# Substitutions in a nanobody designed against a Streptomyces DUF7848 domain-containing protein

Target sequence: MTRSVMRFVPYKTAQDVTAAPTYEAVCVSGDVEDCGEESGQWLTPHPVEVWMRAHRADTGHGRFRRAFVDYAEVGRAE

Starting nanobody, numbered sequentially along the chain: QVQLVESGGGLVQAGGTLKLSCAASGSISDINFMAWYRQAPGKQRELVASIDSDGNAYYADSVKGRFTISKDNAENTLYLRMNSLKPEDTAVYYCKALRVRSSKYYQYWGQGTQVTVSS

Predicted complex (target, then binder):
Amino acid sequence: MTRSVMRFVPYKTAQDVTAAPTYEAVCVSGDVEDCGEESGQWLTPHPVEVWMRAHRADTGHGRFRRAFVDYAEVGRAE
Amino acid sequence: QVQLVESGGGLVQAGGTLKLSCAASGSISDINFMAWYRQAPGKQRELVASIDSDGNAYYADSVKGRFTISKDNAENTLYLRMNSLKPEDTAVYYCKALRVRSSKYYQYWGQGTQVTVSS
Repeated sequence: MTRSVMRFVPYKTAQDVTAAPTYEAVCVSGDVEDCGEESGQWLTPHPVEVWMRAHRADTGHGRFRRAFVDYAEVGRAE
Repeated sequence: QVQLVESGGGLVQAGGTLKLSCAASGSISDINFMAWYRQAPGKQRELVASIDSDGNAYYADSVKGRFTISKDNAENTLYLRMNSLKPEDTAVYYCKALRVRSSKYYQYWGQGTQVTVSS
């Protein structure tokens, strides 16, 4: 039985701290289709959290898709 | 109901400075979050800078070190001071506010002010 040997390069992943992450959420509640209301993009999670709670209080909608976007750098572990 | 009106845009050469203002029709001292966004032709609107109710400022990577967001609660005005302007900063700049009161939220947008940076 012949097996291919995969070449392994030891990599490590680190967050690129020179690029600020962004935060946002979209309401995915709804009976027929998603509500679709959005917090918009923010540089910290707090405005998004405040918005989600306010949206739920205003609409009764409790399900959100959150996005956190950051950057990564992949370098050699050596 | 808060109305936001931006001003201070214009044409400036690369390396130049502009100061944008966002005048609010009412008090901003009880507004939870304020921000500047921008939109270049054919691109999506992107966040530039934000400021929270405690006065902490946050910046997109592309403007960090060049732009300063601030607010003056007595004048009900949000500012964006833009130094070392580049042609890539050319866009319509929008002011945004998020206000939360009594289980309701309000997102307010200004109509925008054009910034054009020539090379």

All structures and binding outcomes described here come from computation, and none has been measured in an experiment.

## Mutant 1: F33S

Serine replaces the nanobody's Phe33 in CDR1. The starting design has no reliable docked position, so the ring has no known partners. The mutant scores below the start and is set aside. Its position is equally uncertain, leaving no contacts to explain the difference.

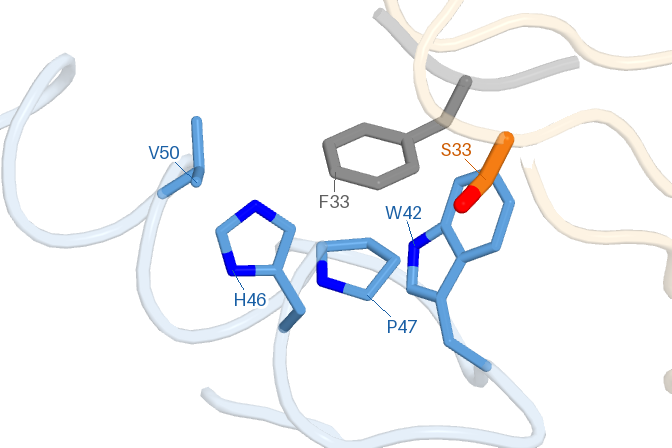
F33S near target Trp42, His46, Pro47 and Val50, with the old side chain gray, the new one orange and the target's residues blue. Dashes in these pictures mark polar contacts in a single prediction; a bond that most other predictions lack is treated as absent in the text.

## Mutant 2: Y59D

Tyr59 in CDR2, whose contacts are also unknown, becomes aspartate. This mutant far outperforms the start in silico and becomes the current lead. The nanobody now settles into a defined position, yet Asp59 only grazes target Ala20 and Leu43. Such marginal contact does not explain the gain, which may be indirect.

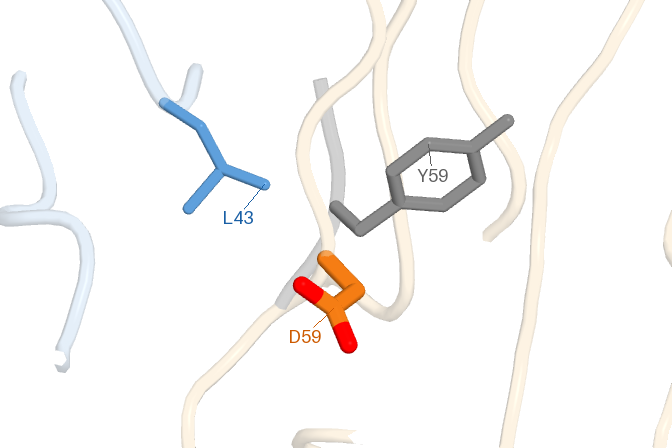
Y59D beside target Leu43.

## Mutant 3: M34I+Y58W+Y105I

In the current lead, Met34 in CDR1 brushes target Trp42, and Tyr58 in CDR2 rests on target Leu43 and Thr44. Tyr105 in CDR3 lies against the target's helical Trp51, Ala54 and His55, hydrogen bonding to the histidine.

The mutant comes out far behind in the prediction and cannot be placed reliably. Isoleucine lacks both the flat ring and the hydroxyl of Tyr105, a plausible cause, although the other substitutions may contribute.

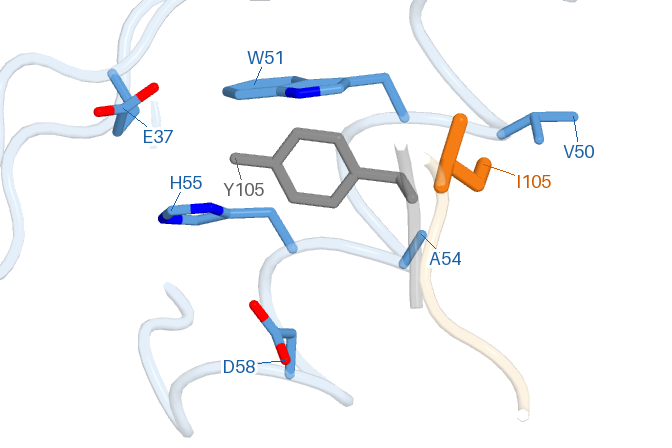
Y105I laid onto the earlier design's pose, near target Trp51, Ala54 and His55.

## Mutant 4: F33S

Serine is tried again at position 33, now in a lead where Phe33 nestles against target Trp42, His46, Pro47 and Val50. The substitution is expected to hurt badly, and the defined binding mode disappears. A small polar side chain probably cannot cover this largely nonpolar patch where loop meets helix.

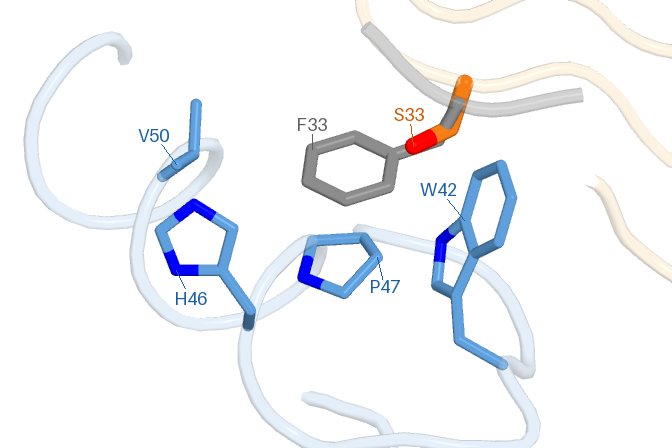
F33S among target Trp42, His46, Pro47 and Val50.

## Mutant 5: Q107F

Gln107 in CDR3, which hydrogen bonds to the backbone of target Glu38, becomes phenylalanine. The mutant is superior by the score and takes over as the current lead.

Phe107 lies against target Ser39 and Trp51, and covering the tryptophan is probably worth more than the lost hydrogen bond. Other contacts shift too: the nanobody's Ser50 trades packing on target Trp42 for Leu43, while its Leu98 loses target Pro47 and Trp51.

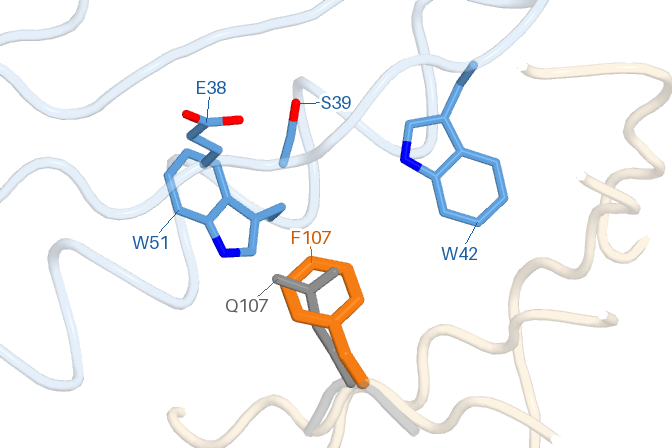
Q107F with target Glu38, Ser39, Trp42 and Trp51.

## Mutant 6: D59Y+R99Y+R101S

Asp59, at the edge of target Ala20 and Leu43, reverts to tyrosine. Arg99 and Arg101 in CDR3, neither in lasting contact with the target, change as well. The combination scores far below the current lead.

The new residues touch as little as the old. Elsewhere, the nanobody's Ala35, Leu47 and Ser50 lose packing on target Trp42, Gln41 and Leu43, respectively, while its Ser50 gains Trp42 and its Asp61 gains Thr18 and Ala20. The reversion is a natural suspect after mutant 2, but removing the arginines could also matter.

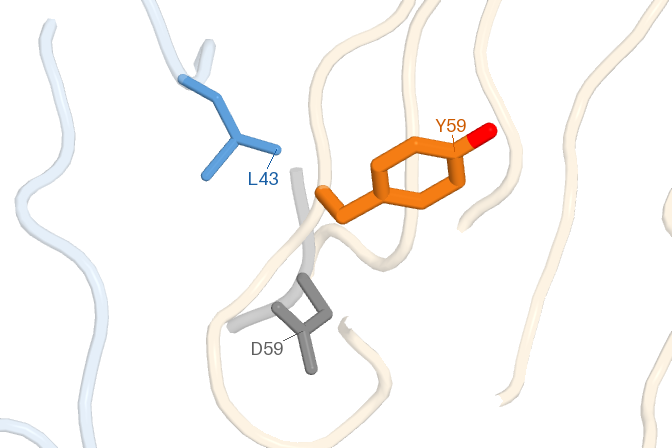
D59Y beside target Leu43.

## Mutant 7: F33I+S103M+Y105T

The nanobody's Phe33 covers the target patch around Pro47, its Ser103 in CDR3 touches target Ala57, and its Tyr105 spans target Trp51, Ala54 and His55. Replacing all three greatly underperforms in silico, with no dependable docking. Shorter, branched side chains probably cannot stand in for the two rings, though the blame cannot be divided.

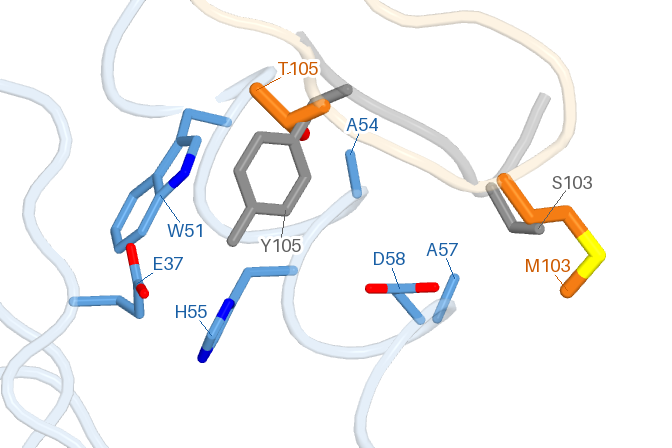
Y105T and S103M laid onto the earlier design's pose, near target Trp51, His55 and Ala57.

## Mutant 8: L98F

Leu98 in CDR3, which leans on target Trp42, becomes phenylalanine. The mutant scores about level with the current lead and is not kept. Phe98 retains Trp42 and also reaches target Pro47, Val50 and Trp51. The ring appears to fit, but wider contact alone brings no clear predicted benefit.

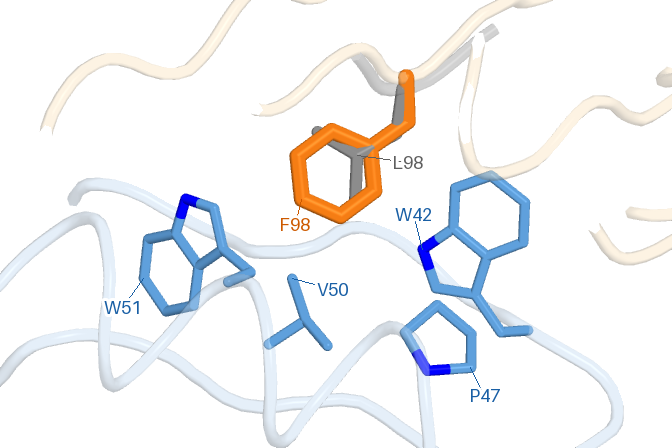
L98F among target Trp42, Pro47, Val50 and Trp51.

## Mutant 9: F33L+S50R+Y105L

Leucines replace the nanobody's Phe33 and Tyr105, which sit near target Pro47 and His55, respectively. Arginine replaces Ser50 in CDR2, which touches target Leu43 and hydrogen bonds to its backbone.

The result is far inferior by the score, and its placement is unresolved. The leucines may cover too little surface, or the long arginine may crowd a site that accommodates serine.

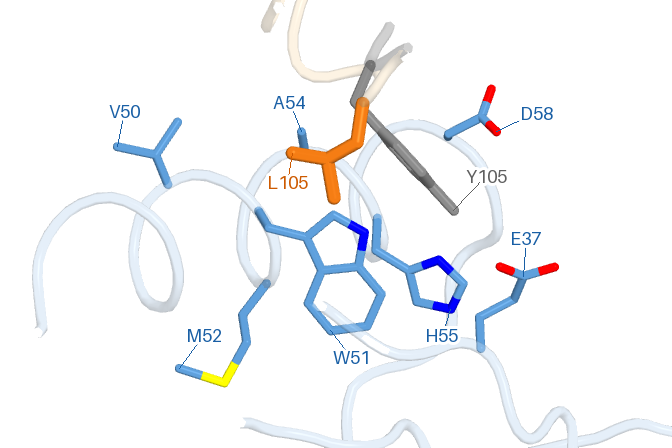
Y105L laid onto the earlier design's pose, near target Trp51, Ala54 and His55.

## Mutant 10: A57T+L98F+F107N

Ala57 in CDR2 has no persistent target partner, whereas the nanobody's Leu98 meets target Trp42 and its Phe107 meets target Ser39 and Trp51. Changing them together is expected to hurt severely, and no trustworthy complex emerges. Since L98F alone is neutral, suspicion falls mainly on the small, polar Asn107, although Thr57 is not cleared.

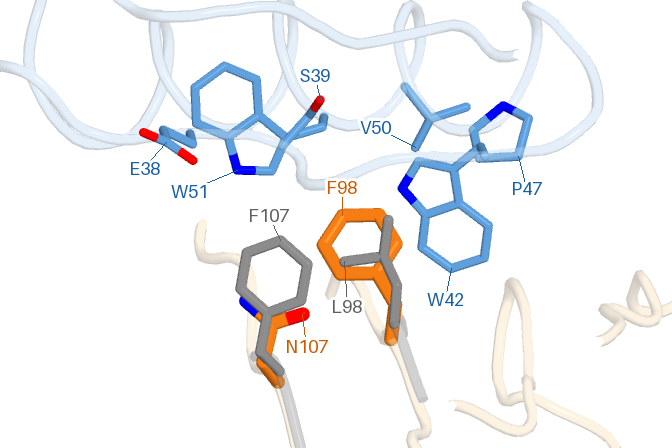
L98F and F107N near target Ser39, Trp42, Pro47 and Trp51.

## Mutant 11: M34W

The nanobody's Met34, in glancing contact with target Trp42, becomes tryptophan. The prediction is essentially unchanged, so the current lead stays. Trp34 also just skims Trp42, suggesting that extra bulk here is not directed into the interface.

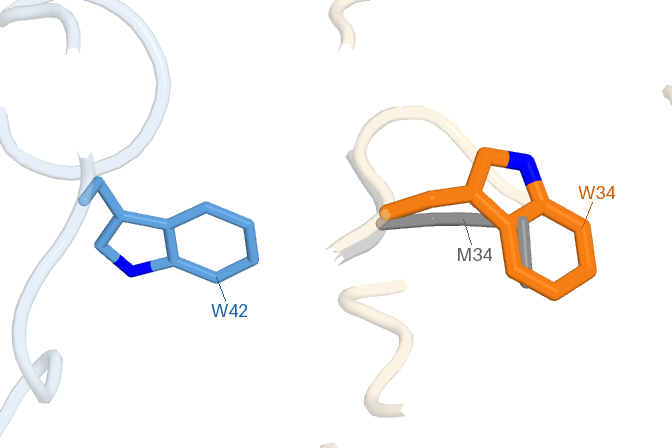
M34W near target Trp42.

## Mutant 12: Y58F+L98I+F107W

The nanobody's Tyr58 now rests on target Ala20, Leu43 and Thr44, its Leu98 on Trp42, and its Phe107 on Ser39 and Trp51. Each is exchanged for a chemical relative.

The mutant falls far behind in the prediction and loses its defined position. A missing hydroxyl, a shifted branch or a larger ring could each be responsible, so shape may matter even when chemical class is preserved.

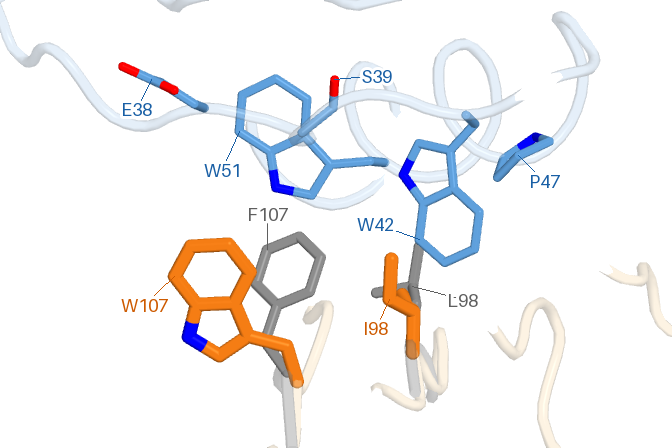
F107W and L98I laid onto the earlier design's pose, near target Ser39, Trp42 and Trp51.

## Mutant 13: F33Y+Y105Q+F107W

These substitutions alter the nanobody's Phe33, beside target Trp42 and Pro47, and its Tyr105 and Phe107, which both touch target Trp51. The mutant scores far below the current lead, without a credible docked structure. Glutamine can form hydrogen bonds but lacks tyrosine's aromatic face, and the enlarged side chains at 33 and 107 may fit poorly. These effects cannot be separated.

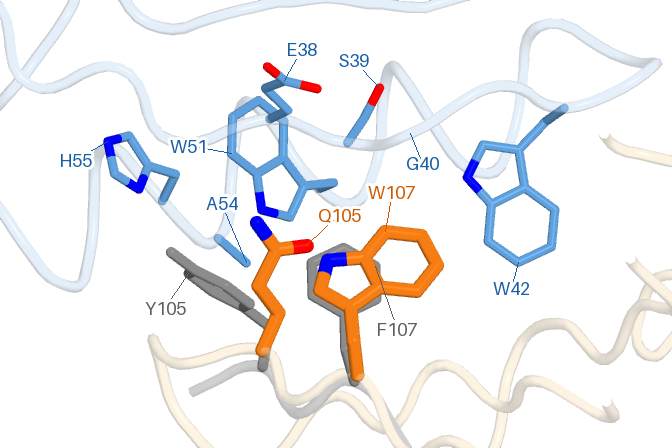
Y105Q and F107W laid onto the earlier design's pose, near target Ser39, Trp51 and His55.

## Mutant 14: F33R

Arginine alone replaces the nanobody's Phe33 against target Trp42, His46, Pro47 and Val50. In silico it underperforms by a wide margin, and the docking becomes uncertain. Size is apparently not enough, as a flexible, charged side chain is a poor match for this mostly nonpolar surface.

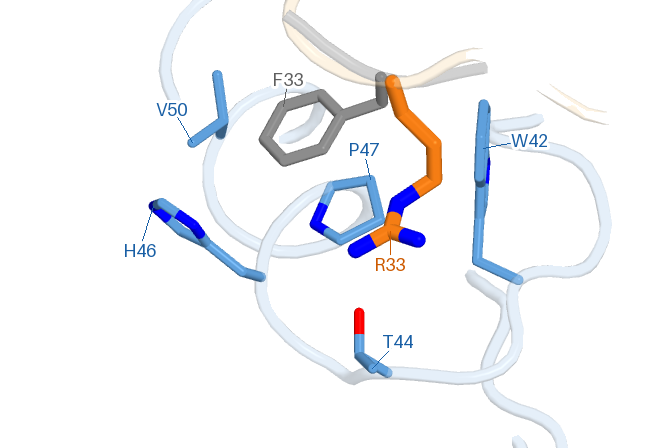
F33R laid onto the earlier design's pose, among target Trp42, His46, Pro47 and Val50.

## Mutant 15: K104I+Y105T+F107N

Lys104 in CDR3 forms a salt bridge with target Asp58, while the nanobody's Tyr105 and Phe107 both meet target Trp51. With all three replaced, the design is greatly inferior by the score and has no settled position. Losing the charge pair and both rings probably strips away much of CDR3's hold on the helical surface, though no single loss is isolated.

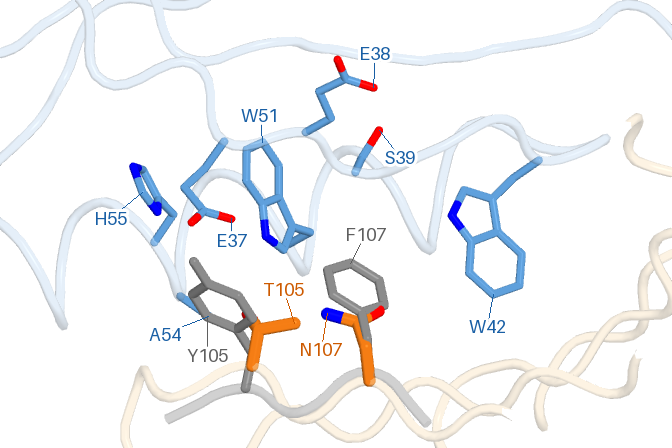
Y105T and F107N laid onto the earlier design's pose, near target Ser39, Trp51 and His55.

## Mutant 16: N32D+S50D+L98F

Asn32 in CDR1 makes no steady contact. The nanobody's Ser50 touches target Leu43 and bonds to its backbone, and its Leu98 leans on target Trp42. The mutant comes out ahead in the prediction, and all three substitutions enter the current lead.

Asp32 stays clear of the target. Asp50 keeps the Leu43 contact and hydrogen bond while adding target Trp42, and Phe98 again extends to target Pro47, Val50 and Trp51. Because L98F alone makes little difference, the gain probably needs one or both aspartates, perhaps together with the ring.

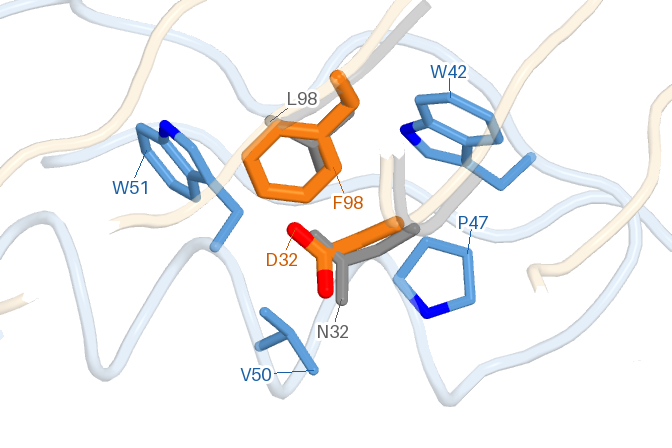
L98F and N32D, with target Trp42, Pro47, Val50 and Trp51.

## Mutant 17: F33W+A35L+D59S

The nanobody's Phe33 occupies its patch around target Pro47, Ala35 in CDR1 grazes target Trp42, and Asp59 skims target Ala20 and Leu43. Their joint replacement scores below the current lead.

Trp33 keeps the same partners, Leu35 presses on Trp42, and Ser59 remains peripheral. However, the nanobody's Tyr37 loses its hydrogen bond to the backbone of target Gln41, and its Lys96 loses Trp42. Added bulk may displace these neighbors, or the loss of Asp59 may be the cost.

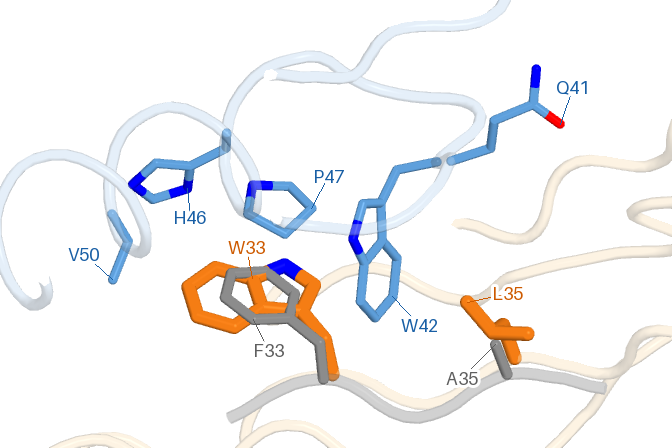
F33W and A35L near target Gln41, Trp42, His46, Pro47 and Val50.

## Mutant 18: S103L

The nanobody's Ser103, touching target Ala57, becomes leucine. The substitution is expected neither to help nor to hurt appreciably, and it is not adopted. Leu103 still meets only Ala57, so there seems to be little further surface for it to cover.

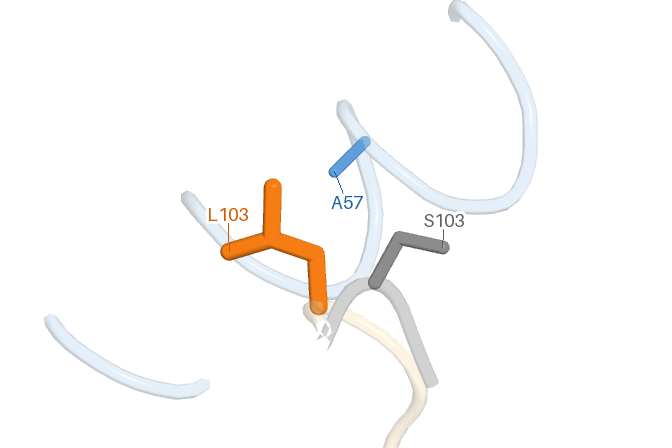
S103L beside target Ala57.

## Mutant 19: F33L

Leucine is the sole substitution, replacing the nanobody's Phe33 against target Trp42, His46, Pro47 and Val50. The mutant ends up far behind in the prediction.

It still docks, but Leu33 reaches only Trp42 and Pro47. The nanobody's Phe98 also loses target Pro47, and its Val100 loses target Val50. Hydrophobicity alone seems insufficient, and the broader ring may also support neighboring CDR3 contacts.

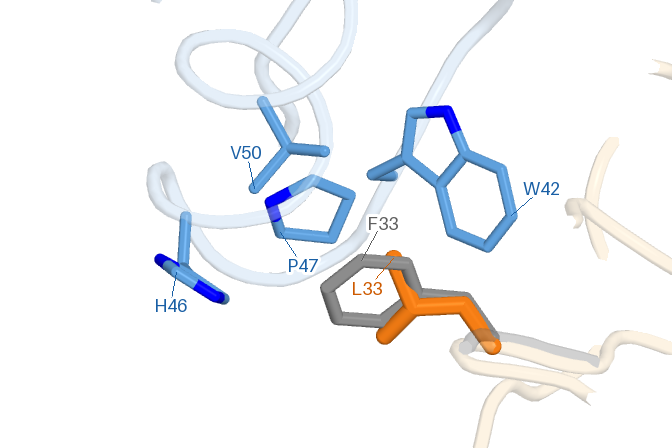
F33L among target Trp42, His46, Pro47 and Val50.

## The resulting design

The best design is mutant 16, carrying N32D+S50D+Y59D+L98F+Q107F. It scores far above the start, and its predicted interface is moderately confident.

Final sequence: QVQLVESGGGLVQAGGTLKLSCAASGSISDIDFMAWYRQAPGKQRELVADIDSDGNAYDADSVKGRFTISKDNAENTLYLRMNSLKPEDTAVYYCKAFRVRSSKYYFYWGQGTQVTVSS

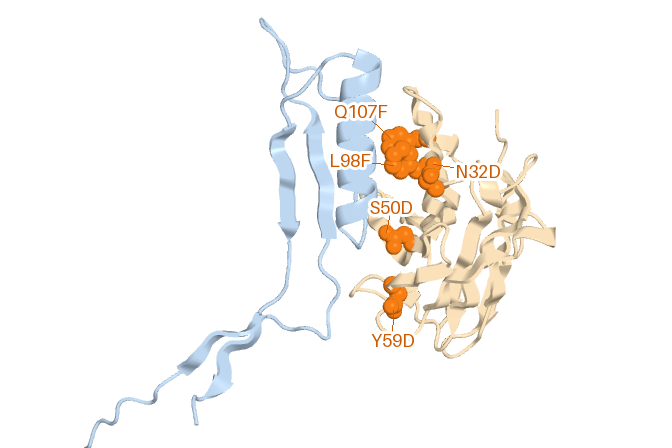
The final complex, with the target pale blue, the nanobody pale orange and side chains that differ from the start as orange spheres.

## What this target wants from a binder

The predictions favor aromatic cover over the target's Trp42 and the helical surface from His46 to His55. On the nanobody, Phe33 has the clearest support, since serine, arginine and leucine each fare much worse alone. Phe107 is preferred to glutamine beside target Trp51, and Phe98 fits nearby without helping by itself. Tyr105 offers a ring and a hydrogen bond to target His55. Every mutant lacking it scores far lower, although it is never changed alone.

Around this core, the modelled nanobody pairs Lys104 with target Asp58 and lays Val100 on target Val50. Along the target's Gln41 to Thr44 loop, the nanobody's Tyr37 and short Asp50 make hydrogen bonds to the backbone, while its Leu47, Tyr58 and Lys96 supply packing. Framework Asp61 and Lys64 extend the interface to target Ala19, Tyr71 and Thr18. None of these is tested singly. Aspartate is strongly favored over tyrosine at nanobody position 59, for reasons its contacts do not reveal.

The predictions argue against small, charged or aliphatic replacements for Phe33 and, less directly, against removing the CDR3 rings or enlarging Phe107 to tryptophan. Extra bulk at the nanobody's peripheral positions 34 and 103 brings no computed benefit.